# Minibinder design against a bacterial carrier domain

The target is a carrier domain-containing protein from bacteria, possibly one domain of a longer chain.

Target sequence: MSGSQNEKLKYELKKLIIETCRKTVTPESVSDDEPILGSDSVLGLDSLDVLELSVVFKSRYGVRIADSKEALRVMKSINTLADIIQPE

Starting binder, 73 residues: QKSLSEFFEEKWSEIVEEAEEFRGDREKLKEKLSELASELAEVLEEYPGEESEDREDLKFAYGLISAYLKEEQ

Predicted complex (target, then binder):
Amino acid sequence: MSGSQNEKLKYELKKLIIETCRKTVTPESVSDDEPILGSDSVLGLDSLDVLELSVVFKSRYGVRIADSKEALRVMKSINTLADIIQPE
Amino acid sequence: QKSLSEFFEEKWSEIVEEAEEFRGDREKLKEKLSELASELAEVLEEYPGEESEDREDLKFAYGLISAYLKEEQ
């Protein structure tokens, strides 16, 4: 089962991102397949948020993000991030 | 006599702490992050030819801080 099919993992990711980045939205308001980066998204993650999350994802899941292009790809959506954490 | 790995852990911790402490004060946060970016540049210069995951992570952190500072102009 890939991560994007794992509803428990995706909910936990939303909670983790909200708590780490001190966002004021609820996990329920975060879409699985919409962008999470930028001011147009509910989460509105910026470069500093990405930096903080990179630390947490390495610590919690062992995911290593090596450059900014990879960060943009990995954090495209909750579904994309979940598939990186749990590819199968 | 610190290793690059020790500098890495120290700098990541400082970045997170500064982001938390000064998130409500954009001008202060910009000032602190500019200082951290200068420190990162100095650390990276100390190890110019070293190929390591920690060096790449420090370069990544430097790039993200730089992007944030440009976004906040």

The site comprises target helix residues S47 to E52, V55, K58, S68 and A71, and loop residues R22, D46 and R64 to D67. All structures and binding outcomes here are computed predictions, not assay results. Each round changes binder residues in the working design, the best so far, and is compared with it.

## Round 1: A19->K/F60->E/L64->E

On helix 1, A19 touches target L48. On helix 3, F60 contacts target I65 and D67, and L64 meets target S47, V50 and L51. The modelled interface deteriorates sharply, leaving no reliable pose. Charges against largely nonpolar surface are probably costly.

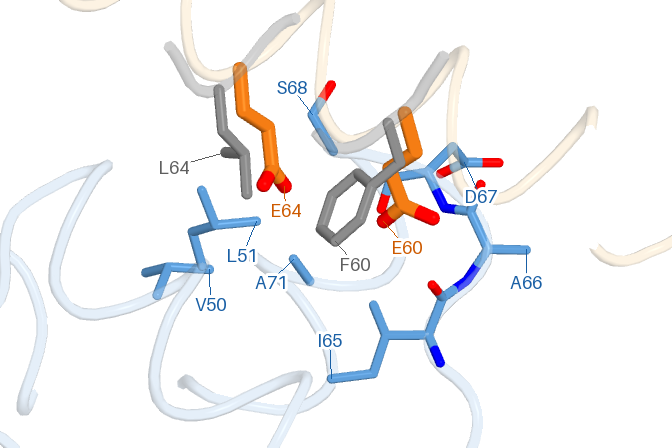
F60->E/L64->E overlaid on the earlier pose near target V50, L51 and I65, with old side chains gray, new ones orange and target residues blue. Here and below, any dashes link polar atoms that lie close in one sampled model; a bond that most other predictions lack is treated as absent in the text.

## Round 2: W12->M/E20->K

On helix 1, W12 lies against target L51, S54 and V55, while E20 grazes target R22 and E52. The variant outperforms in silico and becomes the working design. M12 keeps L51 and V55, K20 only brushes R22, and binder R23 gains target D46 and L48. Flexible methionine may fit more easily, though neither change is isolated.

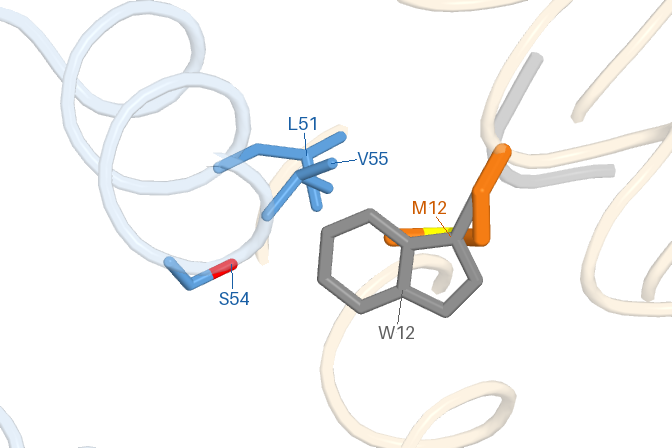
W12->M beside target L51, S54 and V55.

## Round 3: A19->I

The small A19 reaches only target L48. With isoleucine, the modelled interface improves greatly, and the change is kept. I19 spans target L48, L51 and E52, probably filling space that alanine leaves empty. Binder V16 gains target V55, although M12 loses L51.

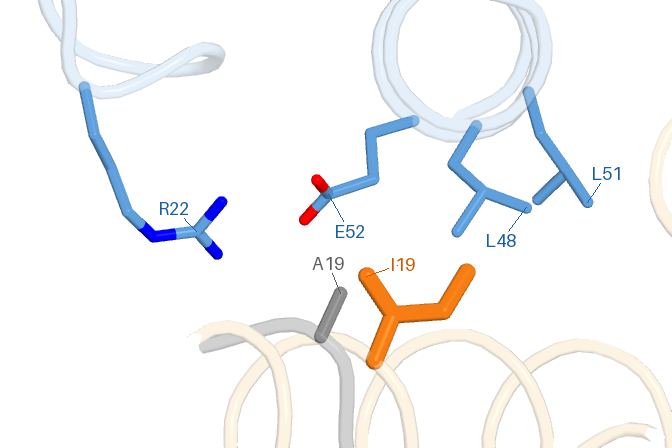
A19->I among target L48, L51 and E52.

## Round 4: L33->F/F60->H/L64->W

L33, on helix 2, touches target L48; F60 now covers target V50 and I65 to S68; L64 meets target S47, V50 and L51. By the model, this variant is far less likely to bind. F33 moves to L51 and H60 keeps only target A66. W64 reaches further but loses S47, suggesting that its bulk displaces neighbours.

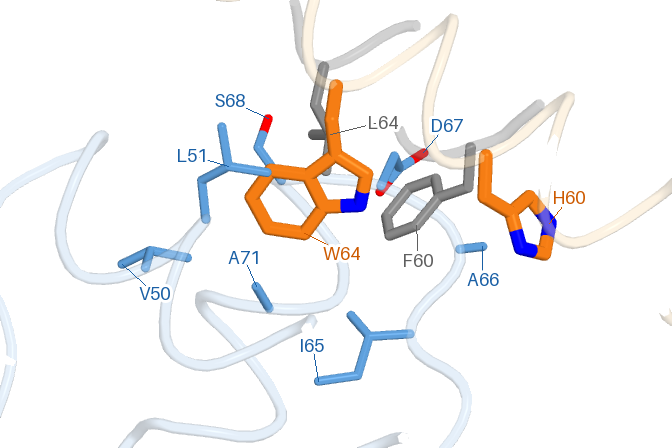
L64->W/F60->H near target V50, L51 and A66, with the old binder overlaid on the new pose.

## Round 5: L64->M/I65->V

Both binder residues contact target L51, and L64 also meets target S47 and V50. The pair underperforms in silico. M64 keeps leucine's partners, but V65 only skims target L48 and L51, and binder I15 and I19 lose L51. Looser packing around that leucine may be responsible.

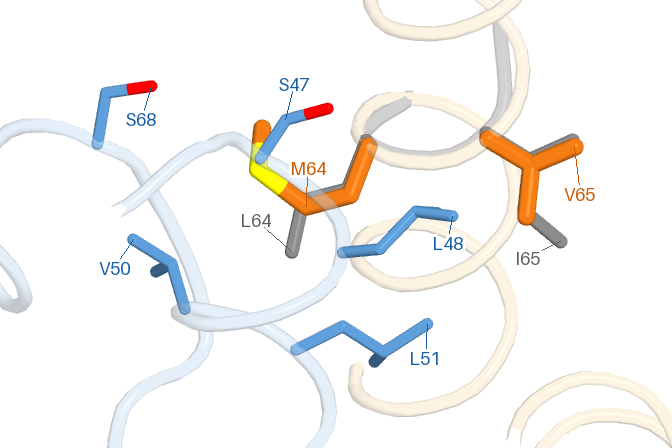
L64->M/I65->V around target S47, V50 and L51.

## Round 6: I15->V/K20->N/D57->M

I15 touches target L51, K20 grazes target R22, and D57, on helix 3, forms salt bridges with target K58 and R64. The modelled interface deteriorates badly. V15 keeps L51 and N20 hydrogen-bonds to R22. M57 lies against K58, R64 and target A66 but cannot pair with their basic groups, a plausible cost.

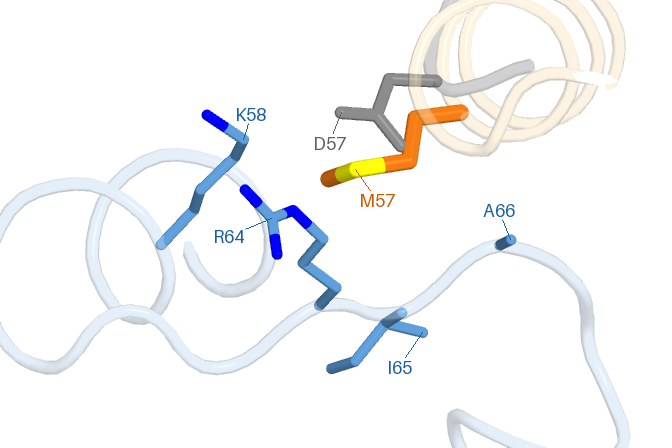
D57->M beside target K58, R64 and A66.

## Round 7: L64->I

L64 sits against target S47, V50 and L51, with a backbone hydrogen bond to S47. Its isomer underperforms by a wide margin in silico. I64 loses V50 and that bond, while binder I15 and I19 lose L51. Branching closer to the backbone apparently fits poorly here, despite equal size.

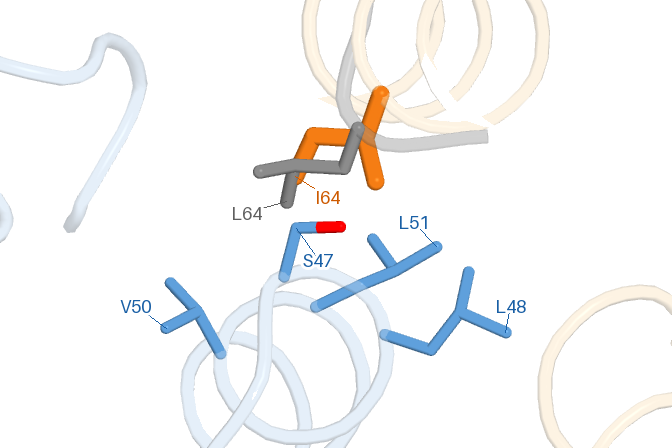
L64->I against target S47, V50 and L51.

## Round 8: F60->Y/I65->R

F60 covers target V50 and I65 to S68, and binder I65 touches target L51. Binding becomes much less likely, by the model, and no dependable pose emerges. Arginine's charge beside L51 is a likely problem, though tyrosine may contribute.

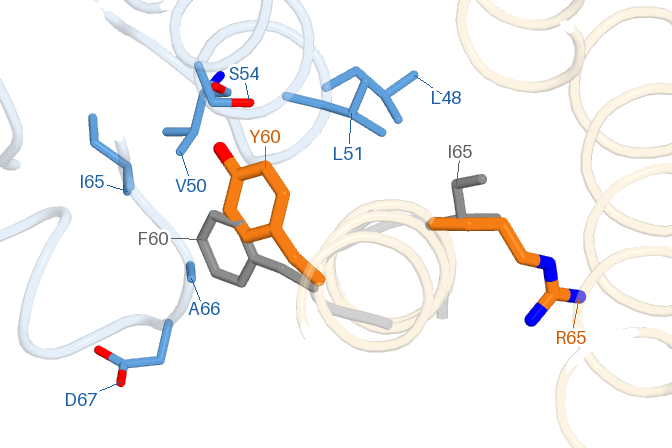
F60->Y/I65->R overlaid on the earlier pose near target V50, L51 and I65.

## Round 9: A61->M/L64->Y

On helix 3, A61 and L64 both touch target L51, with L64 also on target S47 and V50. The modelled interface deteriorates markedly. M61 adds target V55 and Y64 adds target S68, but binder M12, I15 and I19 lose contacts with V55 or L51. The larger side chains seem to crowd out helix 1.

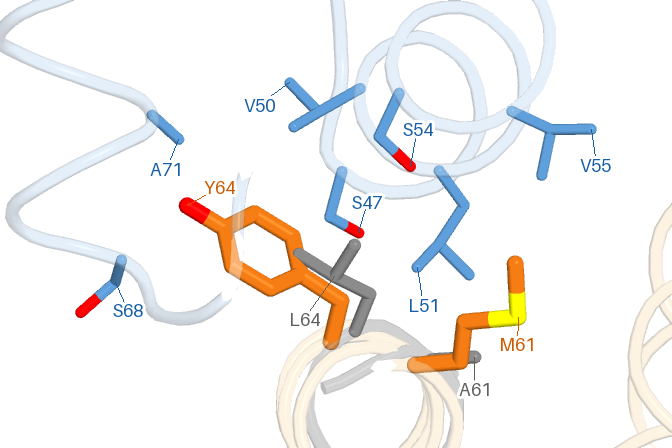
L64->Y/A61->M near target L51, V55 and S68.

## Round 10: R23->K

R23, in a binder loop, forms salt bridges with target D46 and D49 and touches target L48, close to the like-charged target R22. Lysine underperforms in silico. K23 pairs with D49 and target E52 and hydrogen-bonds to the target C21 backbone, but gives up D46 and L48. Arginine's broader head probably spans this patch better.

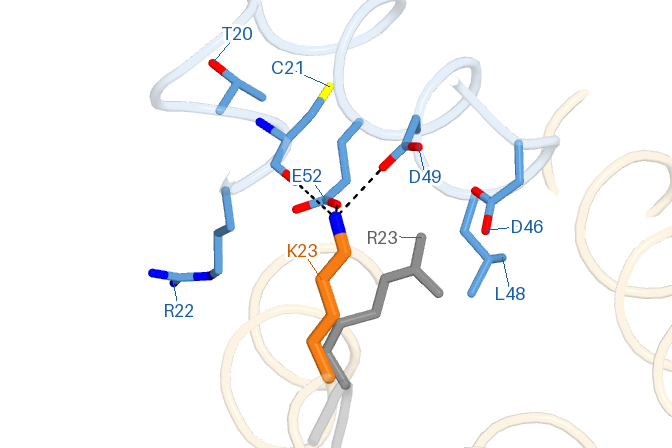
R23->K among target R22, D46, D49 and E52.

## Round 11: D57->L/A61->V

D57 pairs with target K58 and R64, and A61 touches target L51. The model rates this variant far less likely to bind. V61 keeps L51, but L57 makes only glancing contacts, and binder E53 and E56 each lose a link to R64. As in round 6, removing the acid may weaken the charged network.

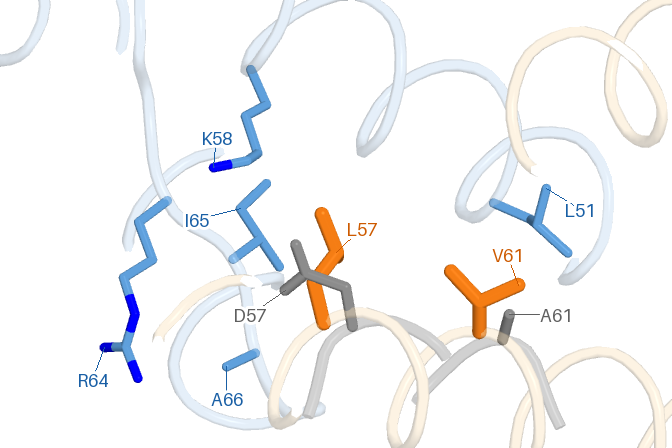
D57->L/A61->V near target L51, K58 and R64.

## Round 12: L33->K/E53->D

L33 touches target L48, while E53, on helix 3, holds target R64 through packing, a salt bridge and a backbone hydrogen bond. The modelled interface deteriorates. D53 preserves these interactions, whereas K33 has no stable partner, so lost cover over L48 is the likelier cause.

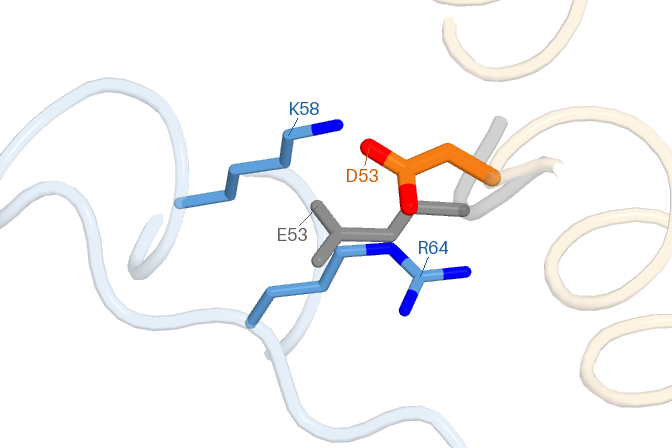
E53->D near target K58 and R64.

## Round 13: F60->R

F60 rests on target V50 and the stretch from I65 to S68. In silico, arginine underperforms severely. R60 touches only target R64 and D67, and binder E56 loses its salt bridge to R64. Lost aromatic packing and repulsion from R64 probably both matter.

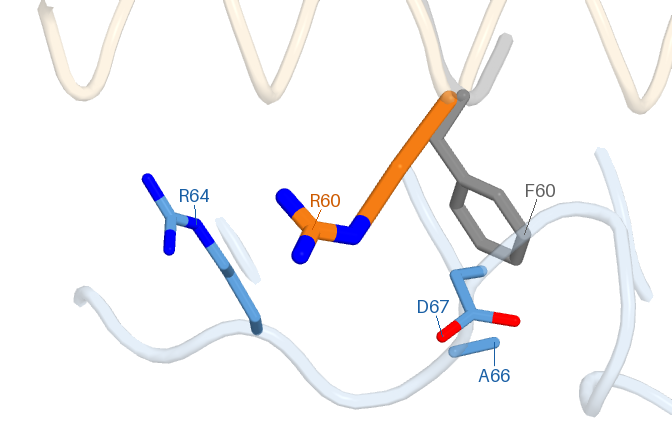
F60->R beside target R64 and D67, with the old binder overlaid on the new pose.

## Round 14: E53->R/F60->Y

E53 pairs with target R64, and F60 covers target V50 and I65 to S68. The result is less likely to bind, by the model. The pose shifts: R53 finds no lasting contact, and Y60 moves toward target K58 and R64, hydrogen-bonding to the target I65 backbone. Reversing the charge opposite R64 may help dislodge the binder.

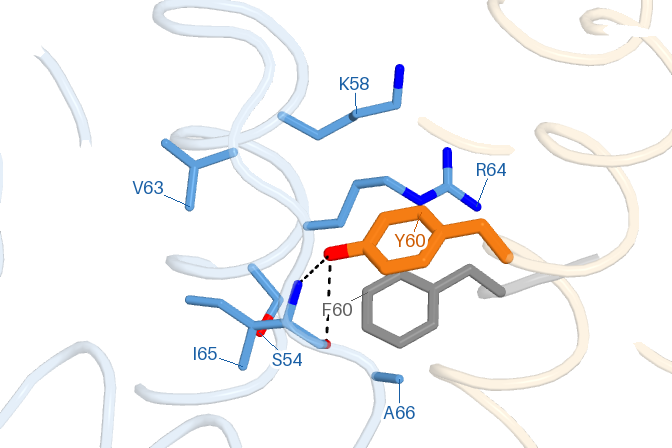
F60->Y near target K58, R64 and I65, with the old binder overlaid on the new pose.

## Round 15: I19->T/E53->T/D57->E

I19 spans target L48, L51 and E52; E53 and D57 pair with target R64, and D57 also with target K58. The modelled interface deteriorates steeply. E57 keeps both salt bridges, but T53 merely touches R64 and T19 loses steady contact. Giving up round 3's packing probably explains much of the drop.

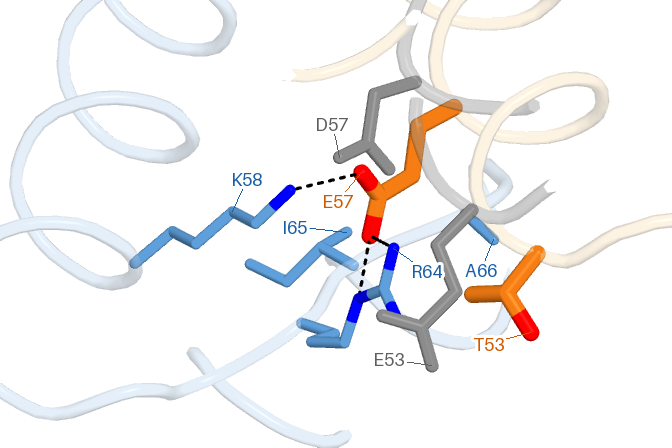
D57->E/E53->T beside target K58 and R64.

## Round 16: G63->E/I65->V/E72->N

On helix 3, G63 and E72 have no steady target partner, while binder I65 touches target L51. This combination outperforms in silico and is carried forward. E63 and N72 also lack stable partners, V65 skims target L48 and L51, and backbone hydrogen bonds to target S47 and R64 disappear. The contacts do not explain the gain; replacing glycine may stabilize the helix.

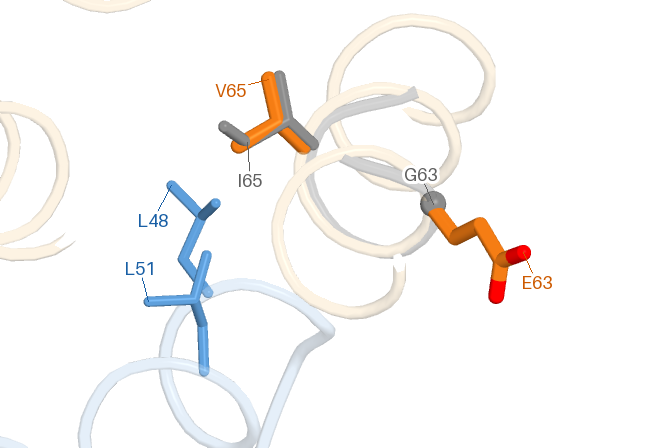
I65->V/G63->E with target L48 and L51.

## Round 17: R23->L/E53->D/F60->Y

R23 pairs with target D46 and D49, E53 with target R64, and F60 covers target V50 and I65 to S68. The model finds binding far less likely. D53 keeps its salt bridge, but L23 touches only target R22 and Y60 loses V50. Losing the binder loop's salt bridges is a plausible contributor.

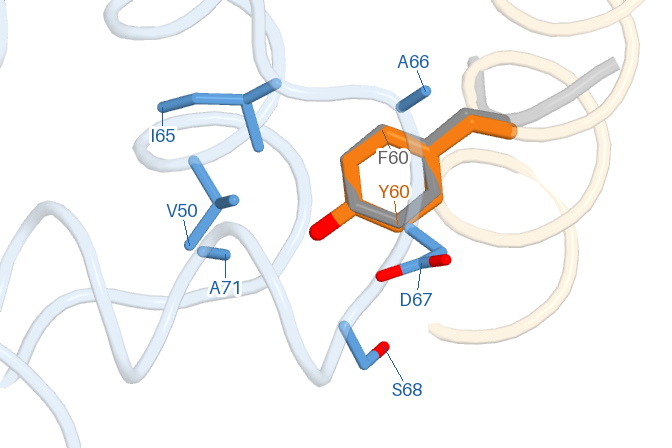
F60->Y near target V50 and I65 to S68.

## Round 18: E53->K/F60->L

E53 forms a salt bridge with target R64, while F60 lies across target V50 and I65 to S68. The variant underperforms in silico. K53 holds no steady contact, L60 touches target K58, R64 and A66, and the pose shifts. The resemblance to round 14 suggests that a positive charge at 53 is unwelcome, though both rounds also change F60.

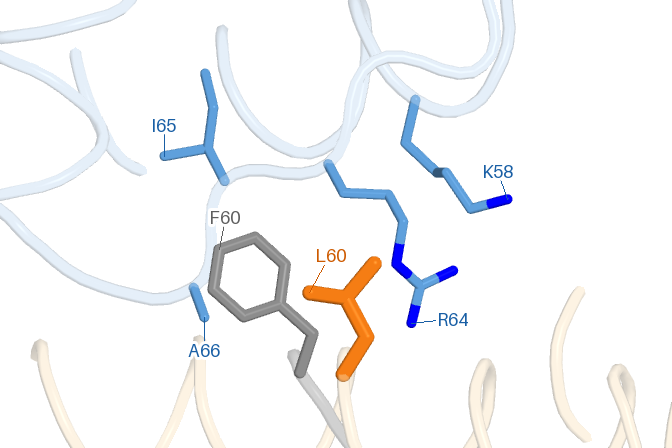
F60->L near target K58, R64 and A66, with the old binder overlaid on the new pose.

## The final design

The best design comes from round 16 and carries W12->M/A19->I/E20->K/G63->E/I65->V/E72->N. It far outperforms the start in silico, with a confidently predicted interface.

Final sequence: QKSLSEFFEEKMSEIVEEIKEFRGDREKLKEKLSELASELAEVLEEYPGEESEDREDLKFAYELVSAYLKENQ

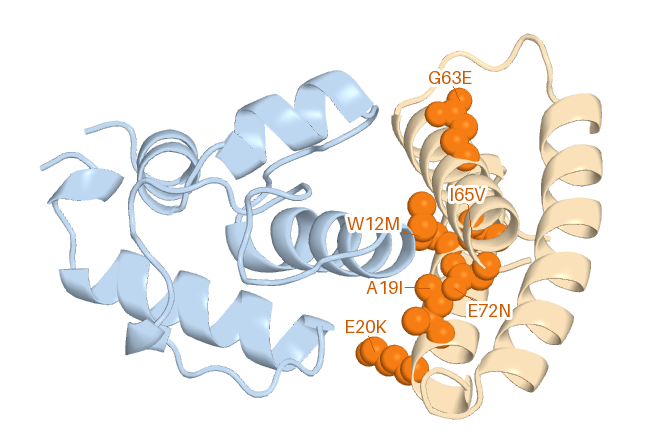
The final complex, with the target pale blue, the binder pale orange and side chains that differ from the start as orange spheres.

## What this target wants

The predictions favor closely fitted nonpolar side chains over target L48, V50, L51 and V55. Binder I19, L64 and F60 have the clearest support from single changes: isoleucine spanning L48 and L51, leucine reaching V50, and a phenyl ring across V50 and target I65 to S68. Binder M12, I15, V16, L33, A61 and Y68 complete this surface.

Around it, the predictions favor complementary charges: arginine at binder 23 for target D46 and D49, and acids at binder 53, 54, 56 and 57 for target K58 and R64.

They disfavor charges in the nonpolar patch, isoleucine or aromatics at binder 64, basic residues at 53 or 60, and nonpolar residues at 57. Most of these warnings come from combined changes, so individual effects remain uncertain.